# Mutating a nanobody against a Prevotella anti-sigma factor antagonist

The target is an anti-sigma factor antagonist from Prevotella sp.

Target sequence: MFKITLSEQTEKLVFILVGDLDNAASPEAARGFEPVFERTDCNVLIDCTELNYISSSGLRILLNLYKHTHANHHWVTLKGMSNEVREVLVLGGFLQLFLTED

Starting nanobody, numbered sequentially along the chain: QVQLVESGGGLVQAGGSLRLSCAASGSISGFFSMGWYRQAPGKQRELVAAIFSGGITEYADSVKGRFTISRDNAKNTVYLQMNSLKPGDTAVYYCNLELIYGRSVLEYWGQGTQVTVSS

Every structure and outcome here is computed, and none comes from a binding measurement.

## I100L

Basically, I100L pushes predicted binding upward. In the binder's CDR3, Ile100 rests against target Gly93, Phe94, Gln96 and Leu97, while leucine keeps only Gln96 and Leu97.

Other contacts shift too. Binder Phe52 trades target Ser56 for Phe94, Glu58 reaches Ser56, and the Arg103 backbone gains a hydrogen bond to target His70. Binder Gly102 loses its bond to Gln96, and Val105 leaves Leu63. The benefit may lie in this rearrangement, and I100L is carried forward.

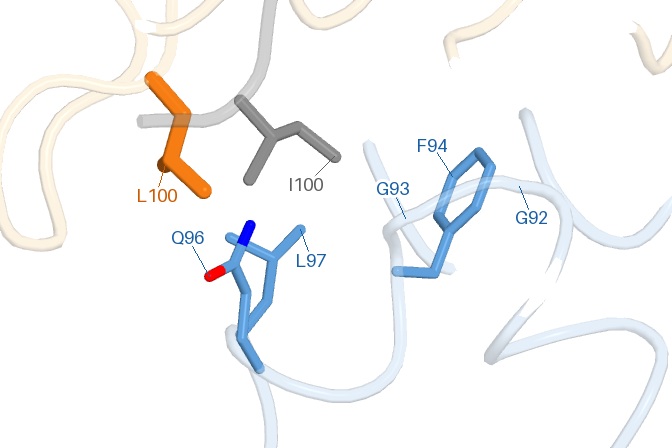
I100L beside target Gly93, Phe94, Gln96 and Leu97, with the old side chain gray, the new one orange and target residues blue. In every panel, a dashed line is a polar contact in that particular model; a bond that most other predictions lack is treated as absent in the text.

## T57H

The mutant bearing T57H is predicted to perform like the best design so far. This CDR2 residue hydrogen-bonds to target Ser56 through its backbone, which histidine can presumably do just as well. Thr57 stays.

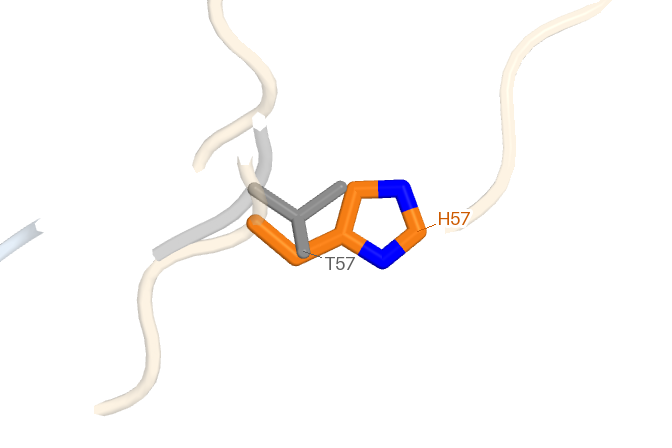
T57H, with no target residue near enough to draw.

## S104G

Adding S104G to the binder should make binding weaker. Either residue only grazes target Tyr66 and His70, but the CDR3 neighbors suffer: Arg103 loses its backbone bond to His70, and Val105 comes off target Lys67. Glycine's flexibility may loosen the loop, so Ser104 is retained.

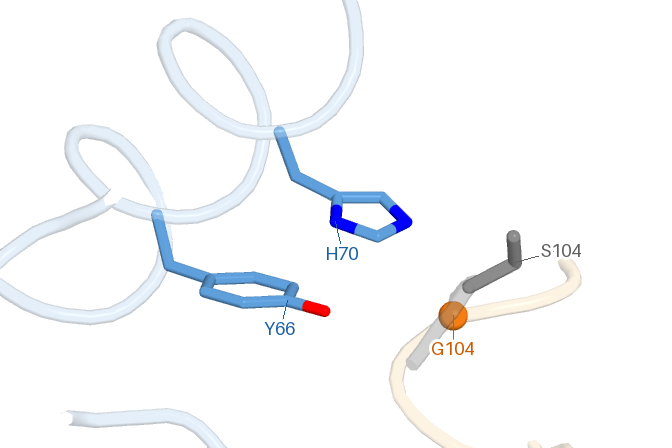
S104G near target Tyr66 and His70.

## F32I

F32I moves predicted binding up. In CDR1, Phe32 lies against target Leu63, Gly93, Phe94 and Leu97, whereas isoleucine packs only on Leu63. The contacts alone don't explain the gain, though a smaller hydrophobic side chain might sit more comfortably here. The best design so far is now F32I/I100L.

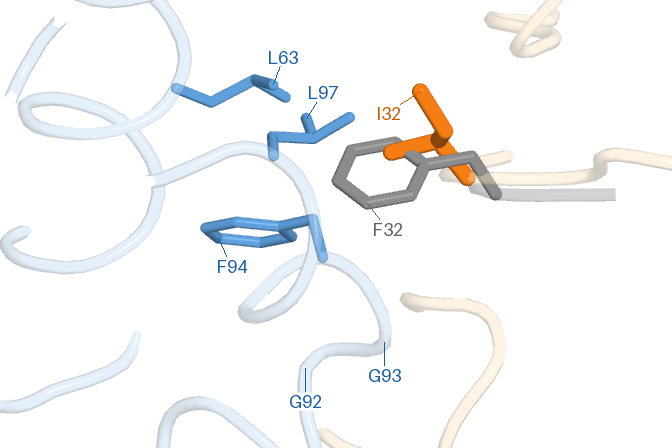
F32I among target Leu63, Gly93, Phe94 and Leu97.

## I56F

In the model, the I56F mutant underperforms the best design so far. Ile56 in CDR2 covers target Ser56, Leu59 and Leu91, and phenylalanine keeps the leucines but swaps Ser56 for Gly92. Elsewhere, binder Ile32 leaves Leu63, Glu58 leaves Ser56, and Arg103 loses its bond to the target's Leu97 backbone. The bulky ring may nudge the whole binder out of place, and it is not kept.

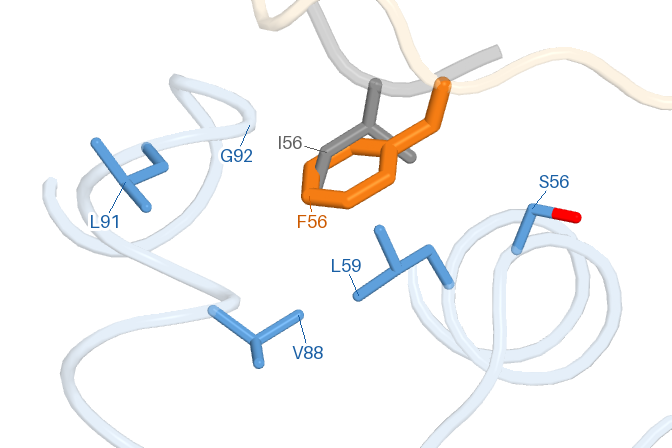
I56F with target Ser56, Leu59, Leu91 and Gly92.

## G54S

With G54S, expect weaker binding. Gly54 in CDR2 forms a backbone-to-backbone hydrogen bond with target Leu91. Serine also bonds to that backbone, but binder Ile56 no longer packs on Leu91. Such a close approach may leave little room for a side chain, so glycine stays.

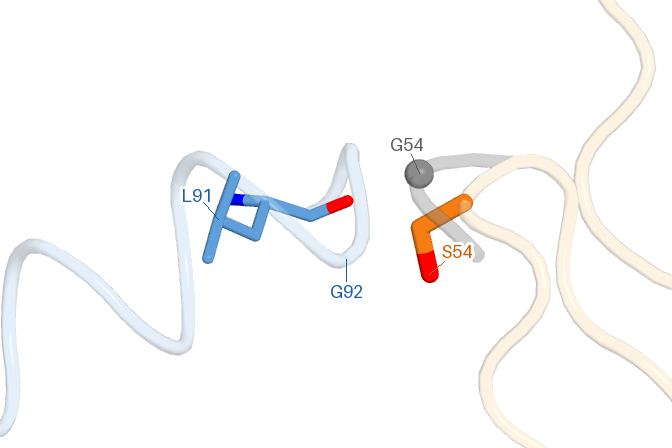
G54S next to target Leu91 and Gly92.

## S53L

S53L pushes predicted binding downward. Ser53 in CDR2 brushes target Gly92 and Gly93, and leucine adds only a glancing touch on Leu91, while binder Ile32 loses target Leu63. The added bulk seems to disturb existing packing without finding a pocket of its own. It is dropped.

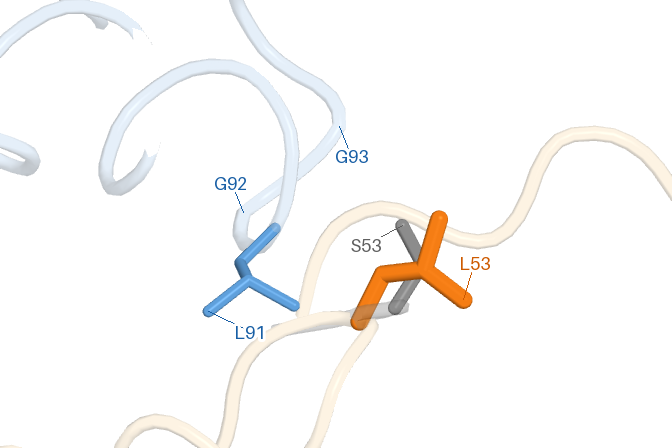
S53L near target Leu91, Gly92 and Gly93.

## E107D

The E107D mutant comes out about level with the best design so far in the prediction. Glu107 in CDR3 hardly reaches target Lys67 in this model, whereas aspartate forms a salt bridge with it. That brings no clear benefit, perhaps because water competes for both charges. Glu107 remains.

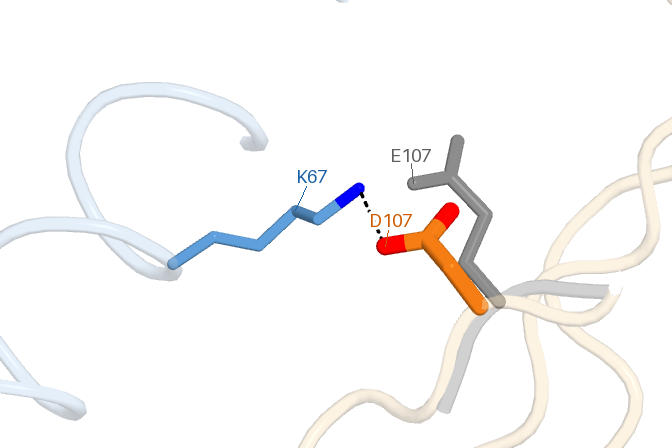
E107D beside target Lys67.

## V105S

Putting V105S into the binder should make binding much weaker. Val105 in CDR3 packs against target Tyr66 and Lys67, whose ring and long carbon chain suit a nonpolar partner. With serine, the complex cannot be modelled reliably, so there are no new contacts to interpret. Losing that nonpolar surface is a plausible cause, and valine stays.

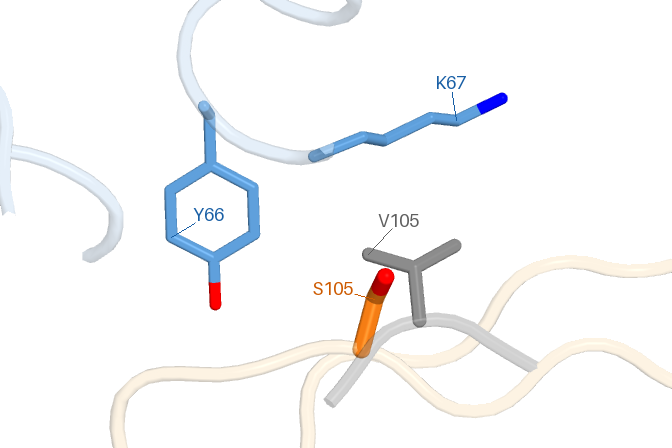
V105S with target Tyr66 and Lys67.

## G54P

G54P sends predicted binding down. Proline has no backbone NH and restricts the turn, and Gly54's bond to target Leu91 disappears with no lasting contact in its place. Binder Ser53 picks up a bond to the Leu91 backbone, which apparently doesn't compensate. Gly54 is kept, and both replacements suggest this turn prefers having no side chain.

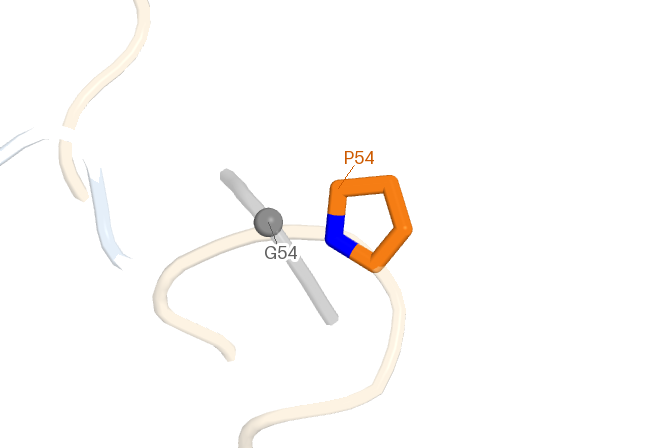
G54P, with the old binder overlaid on the new pose and no target residue close enough to show.

## E98V

The binder carrying E98V is predicted to fall far short of the best design so far. Glu98 in CDR3 forms salt bridges with target Arg60 and Lys67, and the valine mutant yields no trustworthy pose. Valine removes the charge and also puts a branched, greasy group by those basic residues, and this mutant alone can't separate the two effects. It is discarded.

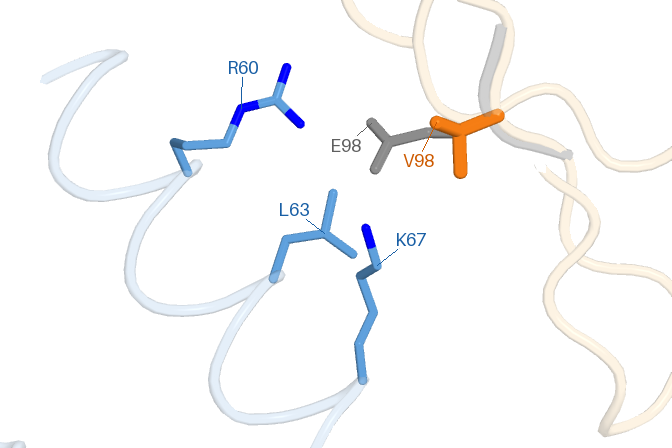
E98V overlaid on the earlier design's pose, near target Arg60, Leu63 and Lys67.

## L100I

L100I should make binding tighter. Leu100 now packs only on target Leu97, and isoleucine reaches Phe94 and Gln96 as well.

This reverses the first mutation, yet each direction scores as an improvement when tried. What has changed in between is binder position 32: Phe32 also touched Phe94 and Leu97, so shrinking it may leave isoleucine a better fit at 100. The best design so far now carries only F32I.

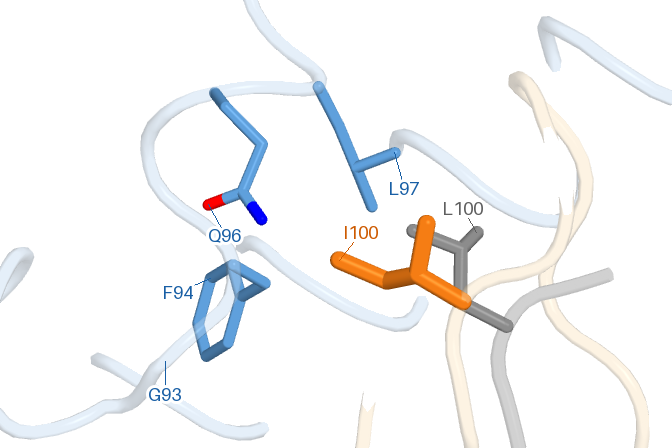
L100I against target Phe94, Gln96 and Leu97.

## I32L

Basically, I32L lowers predicted binding. Leucine keeps Ile32's current contacts with target Leu63 and Phe94 and adds Gly93, but binder Phe52 loses target Leu59 and Ile100 loses Gln96. The two side chains are the same size, so branching probably matters for how the neighbors settle. Ile32 stays.

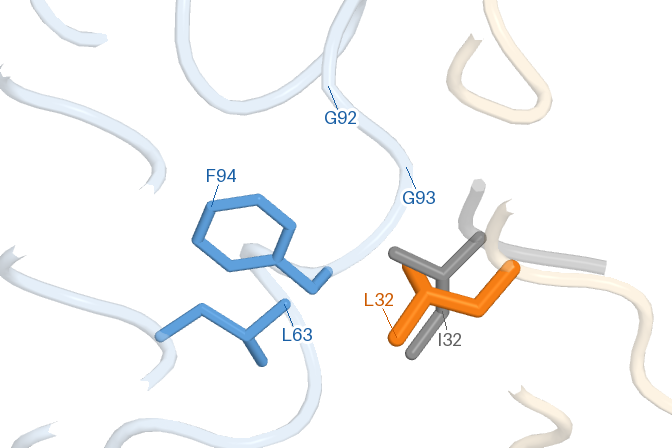
I32L among target Leu63, Gly93 and Phe94.

## I32S

The I32S mutant does far worse in the model than the best design so far. Serine only skims target Leu63, Gly92 and Phe94, and binder Ile100 again loses Gln96. A small polar group likely leaves this hydrophobic patch poorly covered, so shrinking position 32 helps only up to a point. Isoleucine is retained.

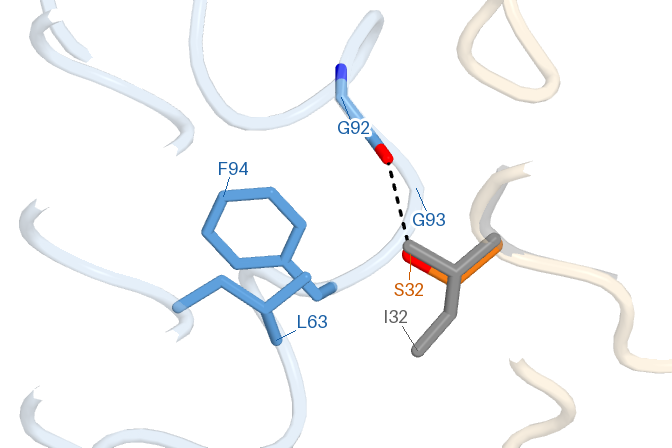
I32S near target Leu63, Gly92 and Phe94.

## E98S

Adding E98S should leave binding about the same. Serine gives up the salt bridges to target Arg60 and Lys67 and makes no persistent contact. So lost charge alone can't account for the E98V result, and valine's shape or hydrophobicity is the likelier problem. Glu98 stays, since the swap gains nothing.

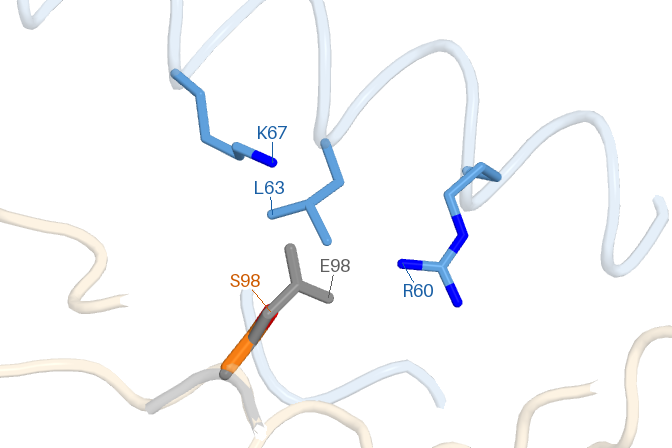
E98S near target Arg60, Leu63 and Lys67.

## V105T

V105T drives predicted binding sharply downward. Threonine has nearly valine's shape and still packs on target Tyr66 and Lys67. However, binder Ile100 loses target Phe94 and Gln96, and Glu107 loses the salt bridge it now makes with Lys67. Together with V105S, this suggests a hydroxyl is poorly tolerated here and unsettles CDR3. Val105 is kept.

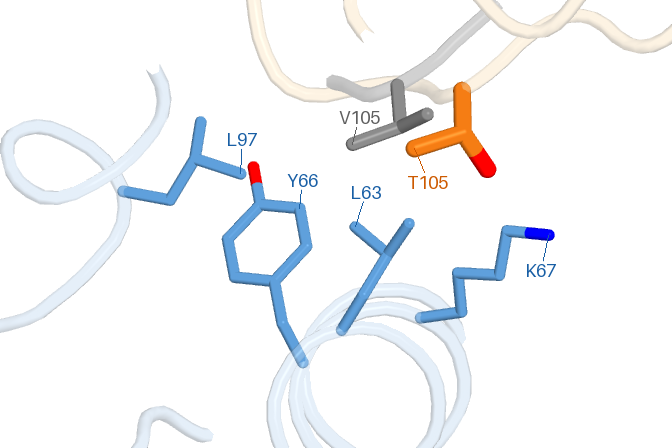
V105T with target Leu63, Tyr66, Lys67 and Leu97.

## R103W

The mutant bearing R103W is predicted to outperform the best design so far. Arg103 in CDR3 hydrogen-bonds through its backbone to target Tyr66 and His70, and also bonds to the Leu97 backbone. Tryptophan gives up that last bond, keeps the others, and packs against His70, Trp75 and Leu97. Its broad ring probably suits this aromatic, hydrophobic surface better than a charged group does, and it is carried forward.

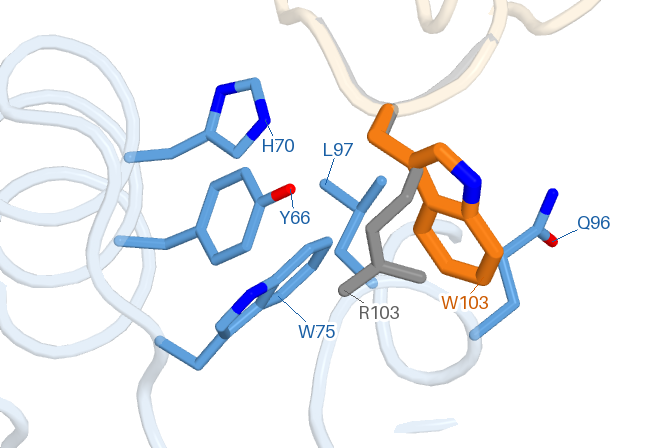
R103W with target Tyr66, His70, Trp75 and Leu97.

## The resulting design

The overall best is F32I/R103W, which is predicted to bind far better than the starting nanobody and has a confidently modelled interface.

Final sequence: QVQLVESGGGLVQAGGSLRLSCAASGSISGFISMGWYRQAPGKQRELVAAIFSGGITEYADSVKGRFTISRDNAKNTVYLQMNSLKPGDTAVYYCNLELIYGWSVLEYWGQGTQVTVSS

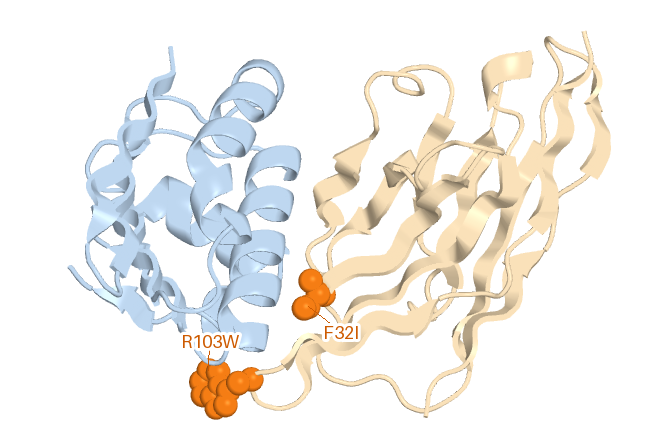
The whole final complex, with the target pale blue, the binder pale orange and the F32I/R103W side chains as orange spheres.

## What this target wants

The predictions favor well-fitted hydrophobic side chains on the target's helical face. Binder Ile32 and Ile100 cover the patch formed by target Leu63, Phe94 and Leu97, and are best chosen together. Val105 lies on target Tyr66 and Lys67, and a large aromatic at 103 extends the packing to His70 and Trp75.

In CDR2, the models favor Gly54 for the backbone bond to target Leu91 and Ile56 against Leu59 and Leu91. Binder Phe52 packs around target Leu59 and Phe94, and Glu58 pairs with Arg60, though neither is tested by mutation. There is more latitude at binder positions 57, 98 and 107, where histidine, serine and aspartate respectively change little.

The predictions argue against serine at 32, serine or threonine at 105 and valine at 98 most strongly. They also disfavor leucine at 32, extra bulk at 53, 54 or 56, and glycine at 104.